Mutating a minibinder against a putative secreted protein from Maribacter

The starting design was a helical minibinder of 92 residues. Its target was a putative secreted protein from Maribacter, annotated as a Por secretion system target, and the sequence used may be only one domain of it. All structures and outcomes here were predicted by a model, and none was measured in an experiment.

Target sequence: MKKIYLLLLIVVSYTVSSQEDKNSFNNSGSEIAEFKLYPNPVSNGLVYITTKNNNEKEVIIYDVFGEIVLTNRINNKNLDVSRLVSGVYVVTVIENEKSTSRKLVVK

Starting design: SRLERLVREAARKNPEKFRALIEEYFERLLRRSGGDPAIARQKERRLRLLEEAPDNPEAAREIAEMMREEGRRMPALGHGRFFYLEELAAAQ

The two are predicted to dock like this:
């Protein structure tokens, strides 16, 4: 069984009644300290991701229906999104087992 | 709730884009299910609720509850639709 599905099931079970207004916008774990994603909106295909620790990051970008459209592992702040068409996306970043999700608007 | 308010505002400000979001969601779901009639009935119910939502808080609440449950099962979907509705509610 994949570990991520087990963790999501446990978190959903414990937070169902108290998280309805904060659904999907609060992380299931701790957020990454001093997380910044810019520019947003992005118009030239280049997004910067910085954090307090600036360690290696796994980046997953979803479309608005929850399907993955880009994955990347970055060691610096540079994320190339030039292949994405204009639209609204969810960017999930994982650094040192902490995660943060943000809206990204591509122009 | 915030999602309920967003549903109502997006339905008022950008009904055609919200309708298109719902139609694409259900098109993907129908493809994966082989055209399940129960999913088609869910689509028709949601589109009817969308038409009522600008002036009917209960309709907006029902849509929000359905979307919240779907997002609980698939968090990236929940995030994505919330973010898209934010853009629709803020649009001119």
């Amino acid at each position: 069984m994949k570990k991520i599905y087990l963790l999501l099931l446990i978190v959903v079970s414990y937070t169902v009644s108290s998280q309805e207004d904060k659904n999907s916008f609060n992380n299931s774990g701790s957020e990454i300290a001093e997380f910044k994603l810019y520019p947003n909106p992005v118009s030239n295909g280049l997004v910067y991701i910085t954090t307090k620790n600036n360690n290696e990051k796994e980046v997953i970008i979803y479309d608005v229906f929850g399907e993955i459209v880009l994955t990347n592992r970055i060691n610096n702040k540079n994320l190339d999104v030039s292949r994405l068409v204009s639209g609204v996306y969810v960017v999930t970043v994982i650094e040192n087992e902490k995660s943060t999700s943000r809206k990204l608007v591509v122009k | 709730s915030r999602l309920e308010r967003l549903v109502r505002e997006a339905a008022r400000k950008n009904p055609e884009k919200f309708r298109a979001l719902i139609e694409e969601y259900f098109e993907r779901l129908l493809r994966r299910s082989g055209g399940d009639p129960a999913i088609a009935r869910q689509k028709e119910r949601r589109l009817r609720l969308l038409e009522e939502a600008p002036d009917n808080p209960e309709a907006a609440r029902e849509i929000a509850e359905m979307m919240r449950e779907e997002g609980r099962r698939m968090p990236a979907l929940g995030h994505g639709r919330f973010f898209y509705l934010e853009e629709l509610a803020a649009a001119q």

The binder sat mainly on its second and fifth helices. Leu21, Glu24, Tyr25 and Arg28 from helix 2, with Leu77 from helix 5, surrounded Phe65 in a target loop. Binder Arg28 formed salt bridges with Asp63 and Glu67 of that loop, and Arg32 also paired with Glu67. Along helix 5, His79, Phe82, Phe83 and Tyr84 covered a patch formed by the target's Phe25, Val64, Val88 and Val90, while Glu86 and Glu87 paired with its Lys103. Each mutant was built on the best design so far, called the working design, and compared with it.

The first mutant was G80A, in helix 5, where the glycine had only grazed the target's Val64 and Val90. Our model suggested that it greatly hindered recognition of the target. Ala80 rested against target Val64, as did binder Leu21 now. The added contacts did not explain the loss, but even a methyl group may have kept the helix from seating closely.

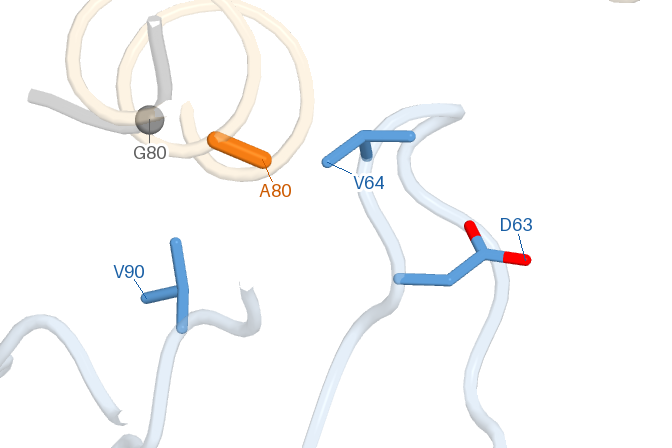
Close-up of G80A near target Asp63, Val64 and Val90, with the old side chain gray, the new one orange and the target's residues blue. The close-ups each come from a single predicted structure, whose polar contacts are dashed; the description keeps to bonds found in a majority of the models.

R72P changed a helix 4 arginine that had brushed the target's Val12 and Val16. Against the working design, it likely lost on binding by a wide margin. The model could not place the binder reliably. Proline lacks the backbone NH that a helix uses for hydrogen bonding, so it may have distorted helix 4.

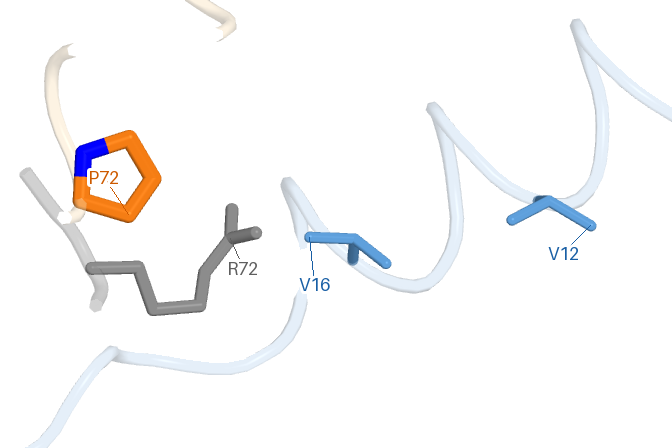
Close-up of R72P with target Val12 and Val16.

G80M returned to the glycine lying lightly against the target's Val64 and Val90. With it in place, the target was predicted to be engaged far worse than by the working design. No dependable binding arrangement emerged, as might be expected if a long side chain had nowhere to go.

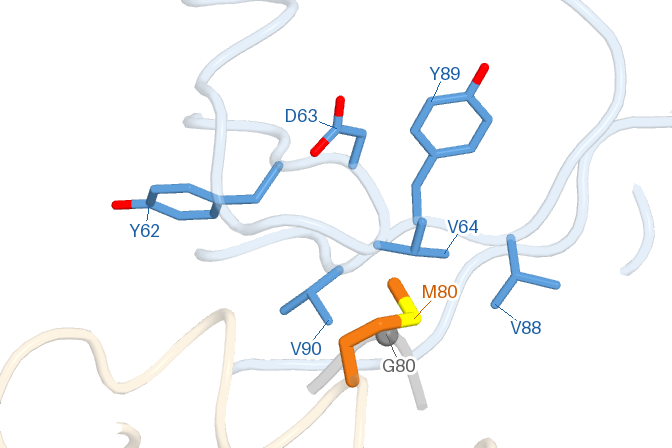
Close-up of G80M with target Tyr62, Val64, Val88 and Val90.

F82I and F83M came together in helix 5. Both phenylalanines had touched the target's Phe25, and Phe83 had also reached its Val90, Arg102 and Lys103. The model suggested that the pair severely impaired recognition. The binder's position became uncertain. Flat rings probably covered this patch better than aliphatic chains, though neither mutation could be blamed alone.

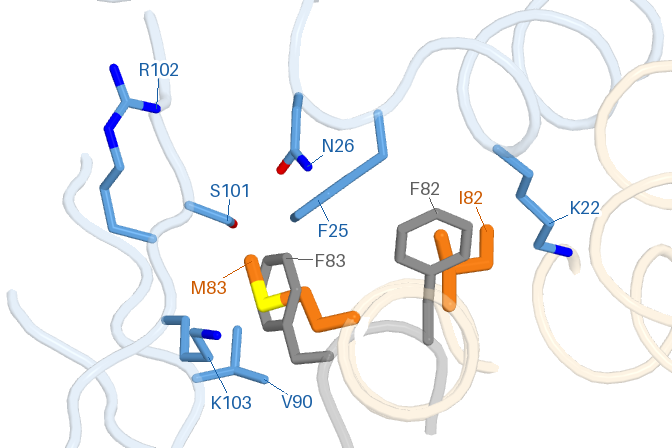
Close-up of F82I and F83M with target Phe25, Val90, Arg102 and Lys103.

R72I again replaced the arginine that had skimmed the target's Val12 and Val16. Against the working design, it likely lost on binding. The binder shifted, and Ile72 met the target's Leu9. The contacts gave no clear reason, although isoleucine, like proline, suits a helix less well than arginine does.

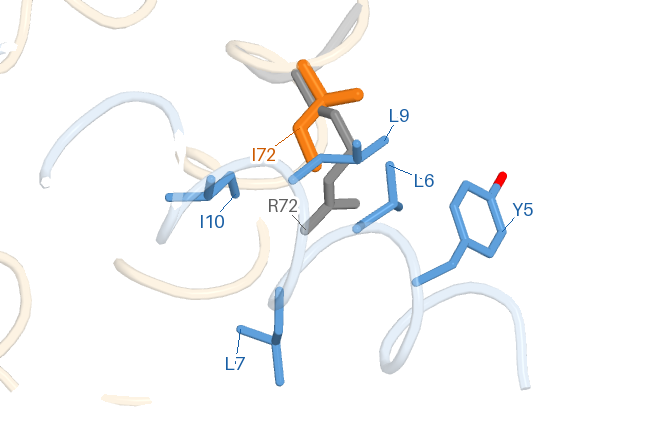
Close-up of R72I near target Leu6, Leu9 and Ile10, with the old binder laid onto the new pose.

G80L was combined with Y84M. The glycine had sat just over the target's Val64 and Val90, and the tyrosine had leaned on its Val64 and Val88. With both in place, predicted engagement was far worse than for the working design. The model found no convincing complex. Crowding at position 80 could have been enough, so the cost of losing Tyr84 stayed unknown.

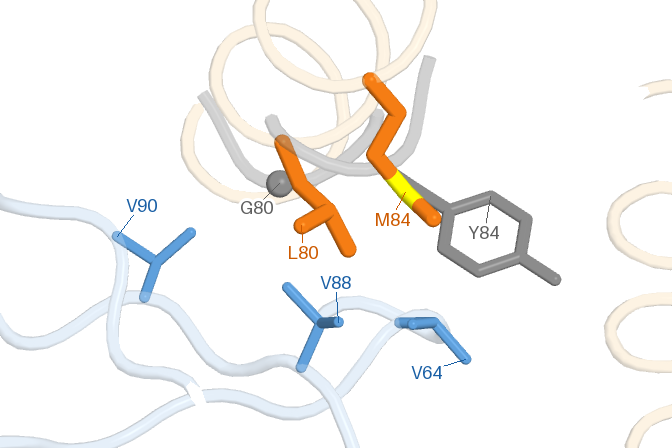
Close-up of G80L and Y84M with target Val64, Val88 and Val90.

R28M and L77I altered two residues that had flanked the target's Phe65, with Arg28 also bridging to its Asp63 and Glu67. Our model suggested that they greatly hindered recognition. The binder had no well-defined placement. Methionine kept much of arginine's length but none of its charge, which probably mattered beside two acids, though the branching of Ile77 may also have contributed.

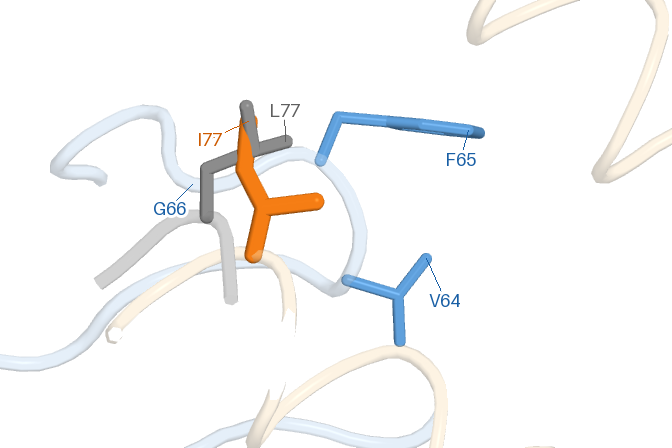
Close-up of L77I with target Val64, Phe65 and Gly66.

R28G, at the same salt-bridging arginine, was paired with R81K in helix 5, where the old residue had only just reached the target's Val64. Against the working design, the pair likely lost heavily on binding. The docking was again unreliable. Lysine was a mild substitution, so the likelier cause was Gly28, which could neither pair with the acids nor cover Phe65.

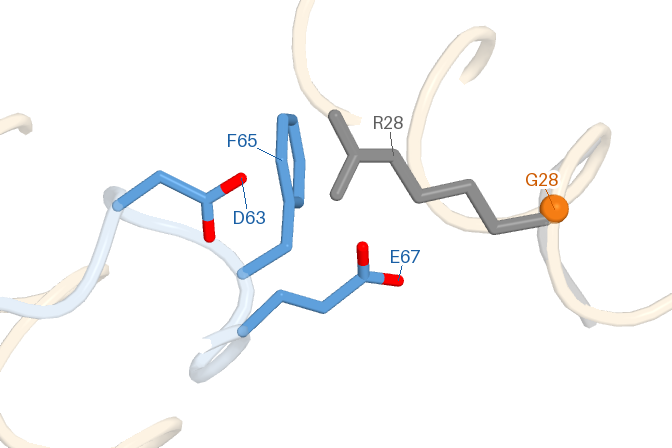
Close-up of R28G with target Asp63, Phe65 and Glu67, the mutant laid onto the earlier design's pose.

L21W and F82V changed a leucine that had rested on the target's Phe65 and a phenylalanine that had rested on its Phe25. With them in place, the target was predicted to be engaged worse than by the working design. The binder moved, bringing Leu77 against target Gly66. Trp21 touched target Val64 and Phe65 and hydrogen-bonded to the Val64 backbone, while Val82 kept no steady contact. Either the lost ring or the displacement may have outweighed the gains.

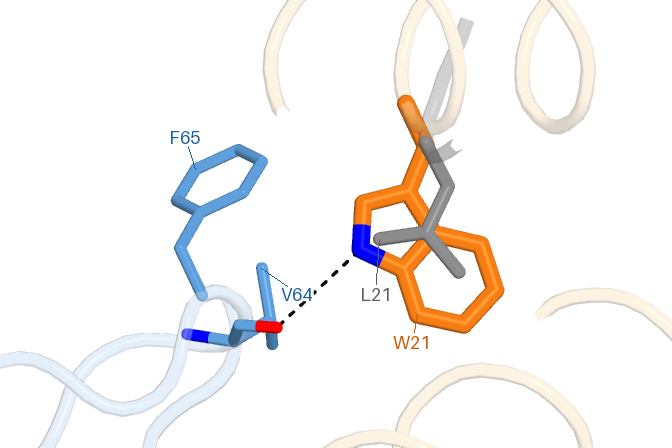
Close-up of L21W with target Val64 and Phe65.

L21N was made with R81M. Leu21 had lain against the target's Phe65, and Arg81 had grazed its Val64. The model suggested that the pair enhanced recognition, and this mutant became the working design. Both Asn21 and Met81 touched Phe65. A flexible nonpolar chain at position 81 plausibly helped enclose the ring, but the two effects were not separated here.

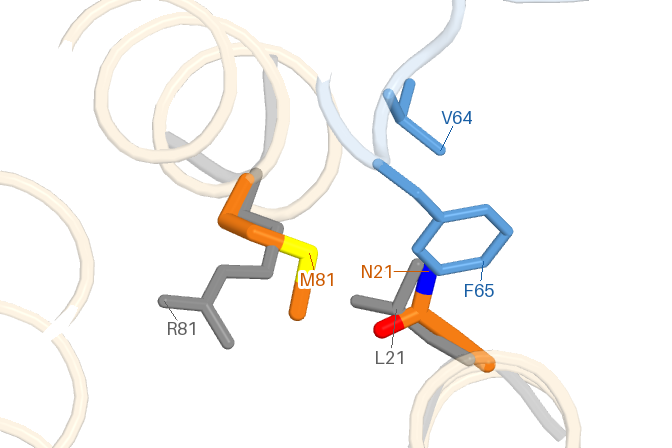
Close-up of L21N and R81M with target Val64 and Phe65, the old binder laid onto the new pose.

R28Y replaced, on its own, the arginine that paired with the target's Asp63 and Glu67 and lay along Phe65. Against the new working design, it likely lost on binding by a large margin. The model could not settle on a complex. Together with the methionine and glycine mutants, this pointed to a need for positive charge that bulk could not satisfy.

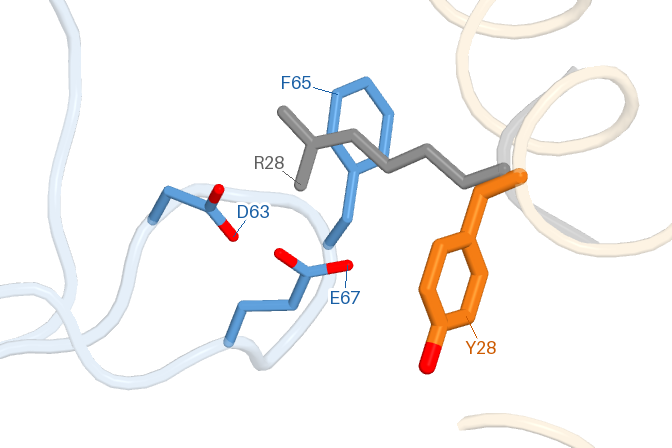
Close-up of R28Y with target Asp63, Phe65 and Glu67, the mutant laid onto the earlier design's pose.

Y25T and F82Y changed the rings that had met the target's Phe65 and Phe25, respectively. With both in place, the target was predicted to be engaged about as well as by the working design, which was kept. Tyr82 still reached Phe25, but Thr25 hardly met Phe65. The binder shifted, taking Asn21 and Met81 off target Phe65 and Met74 off Gly66. The contacts did not explain why so much loss was tolerated.

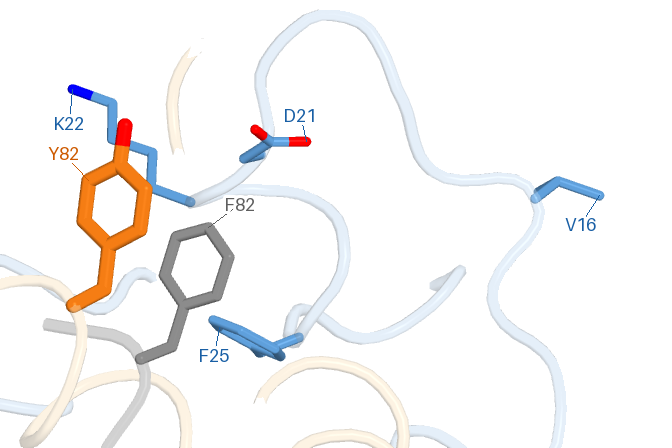
Close-up of F82Y with target Asp21, Lys22 and Phe25.

F82Y was then paired with E87D. Phe82 had touched the target's Phe25, and Glu87 had lain across its Val88 and Val105 while pairing with Lys103. Our model suggested that recognition was greatly hindered. Tyr82 spread over target Asp21, Lys22 and Phe25, and binder Arg2, Leu3 and Arg68 gained polar contacts with Asp21. Asp87 kept the salt bridge but left the valines, and binder Tyr84 and Glu86 lost their partners. Since Tyr82 had been tolerated in the previous mutant, the shorter acid was the likelier cause.

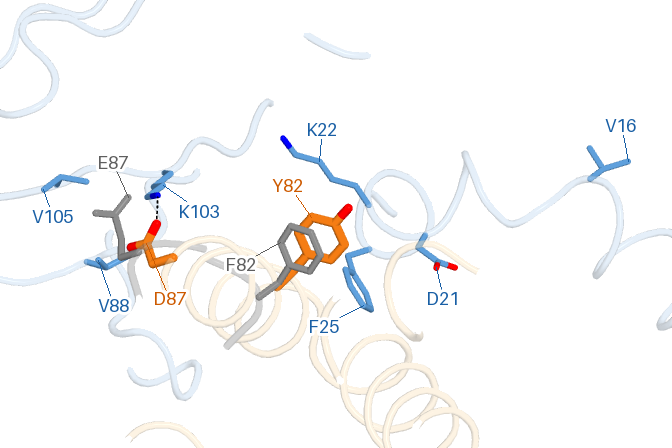
Close-up of F82Y and E87D with target Phe25, Val88, Lys103 and Val105.

G80A was tried in the background carrying Asn21 and Met81, where the glycine still only skimmed the target's Val64 and Val90. Against the working design, it likely lost heavily on binding. Ala80 met Val64 and the binder shifted, so that Leu77 gained target Gly66 while Asn21 and Met81 lost Phe65. This fitted the idea that a side chain here pushed the helix out of position.

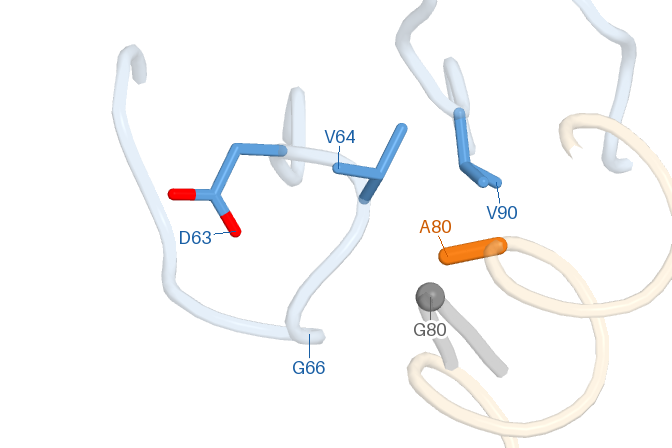
Close-up of G80A with target Val64, Gly66 and Val90.

E86L replaced a helix 5 glutamate that had formed a salt bridge with the target's Lys103. With it in place, predicted engagement was far worse than for the working design. Leu86 found no lasting partner on the target. The position apparently needed the charge, and the neighboring Glu87 did not make up for it.

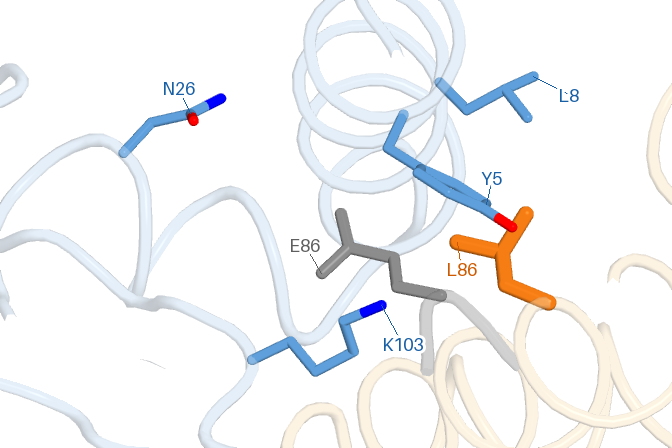
Close-up of E86L with target Leu8, Asn26 and Lys103.

N21L restored the original residue where asparagine had touched the target's Phe65, and M74N changed a loop methionine that had rested on its Gly66. The model suggested that the pair enhanced recognition, and both were carried forward. Leu21 lay against Phe65, Asn74 only brushed Phe65 and Gly66, and binder Ala76 now met Gly66. Leucine may have suited the ring better, or the smaller loop residue may have let helix 5 settle closer.

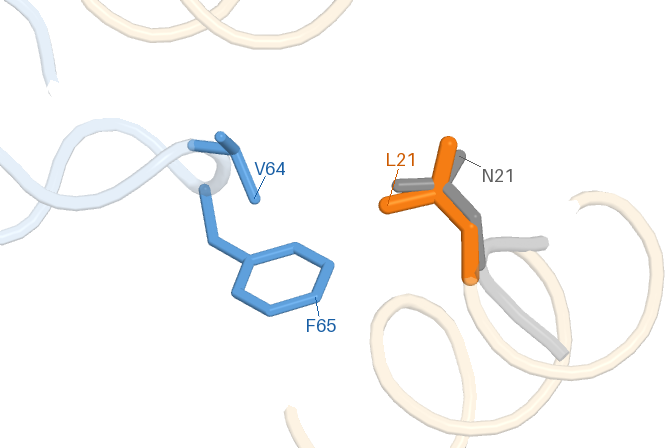
Close-up of N21L with target Val64 and Phe65.

H79L changed a helix 5 histidine that, in the working design, touched only the target's Val90. Against that design, it likely won on binding, and it was carried forward. Leu79 kept Val90 and also reached target Lys22 and Phe25. A nonpolar side chain probably fitted better than a polar ring among the valine, the phenyl group and the lysine's carbon chain.

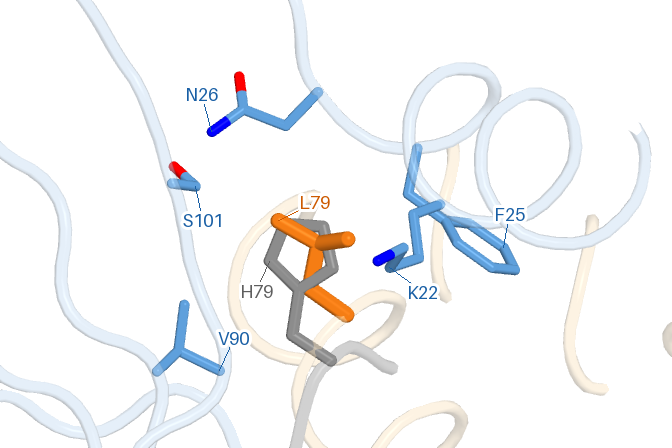
Close-up of H79L with target Lys22, Phe25 and Val90.

G80Q was combined with F83Y. Gly80 had remained just within reach of the target's Val64 and Val90, and Phe83 had contacted its Lys22, Val90, Arg102 and Lys103. With both in place, the target was predicted to be engaged far worse than by the working design. No trustworthy placement was found. Gln80 fitted the pattern of crowding at that position, so the added hydroxyl of Tyr83 could not be judged.

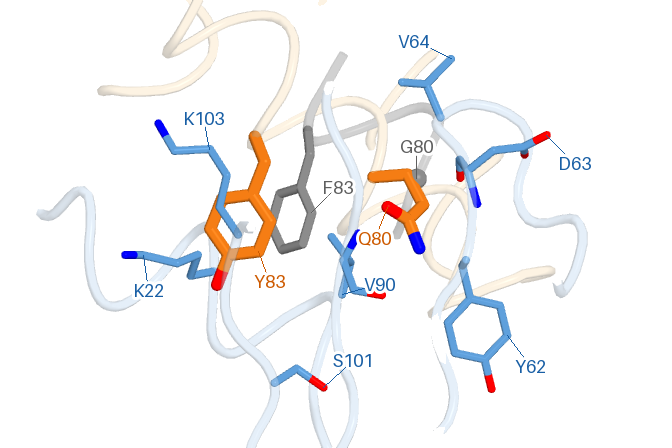
Close-up of G80Q and F83Y with target Lys22, Val64, Val90 and Lys103.

E87M replaced the glutamate that lay along the target's Val88, Val105 and Lys103 and formed a salt bridge with the lysine. Our model suggested that it hindered recognition. Met87 kept only Val88. Read alongside the aspartate mutant, this implied that the position needed both length and negative charge.

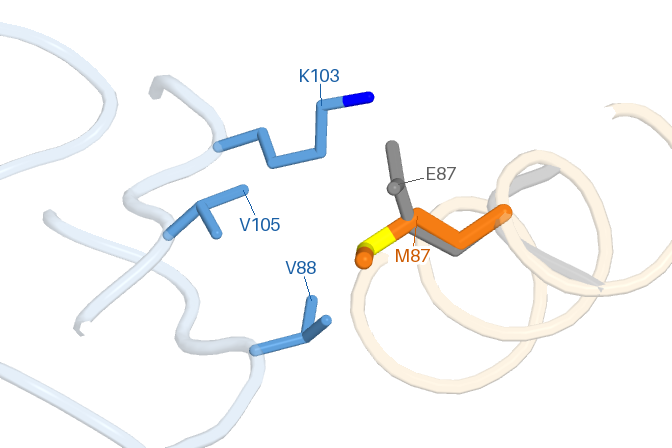
Close-up of E87M with target Val88, Lys103 and Val105, the old binder laid onto the new pose.

The best design overall was the H79L mutant, which differed from the start by M74N, H79L and R81M. It was predicted to bind far better than the starting design, and the model was confident of its interface.

Final design: SRLERLVREAARKNPEKFRALIEEYFERLLRRSGGDPAIARQKERRLRLLEEAPDNPEAAREIAEMMREEGRRNPALGLGMFFYLEELAAAQ

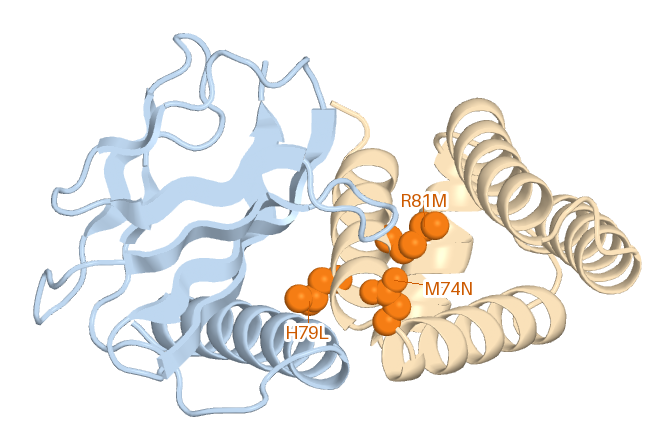
The whole final complex, with the target pale blue, the binder pale orange and the side chains that differ from the start as orange spheres.

The predictions favored a binder that enclosed the target's Phe65 with Leu21, Glu24, Tyr25, Leu77 and Met81, although the ring at position 25 seemed replaceable in one double mutant. They also favored opposite charges on either side of the site: binder Arg28, supported by the untested Arg32, for the acids of the target loop, and Glu86 and Glu87 for target Lys103. Over the patch around the target's Phe25, Val64, Val88 and Val90, they favored nonpolar Leu79 and aromatic residues at positions 82 to 84, though those rings were only ever changed alongside other mutations.

The clearest thing to avoid was a side chain at binder position 80, where every mutant lacking glycine was predicted to bind far worse. The predictions also went against removing the charge at 28, 86 or 87, shortening Glu87, and putting proline or isoleucine in place of Arg72. Added contacts did not by themselves signal a better design, and the favored mutations left the close-fitting glycine and these salt bridges intact.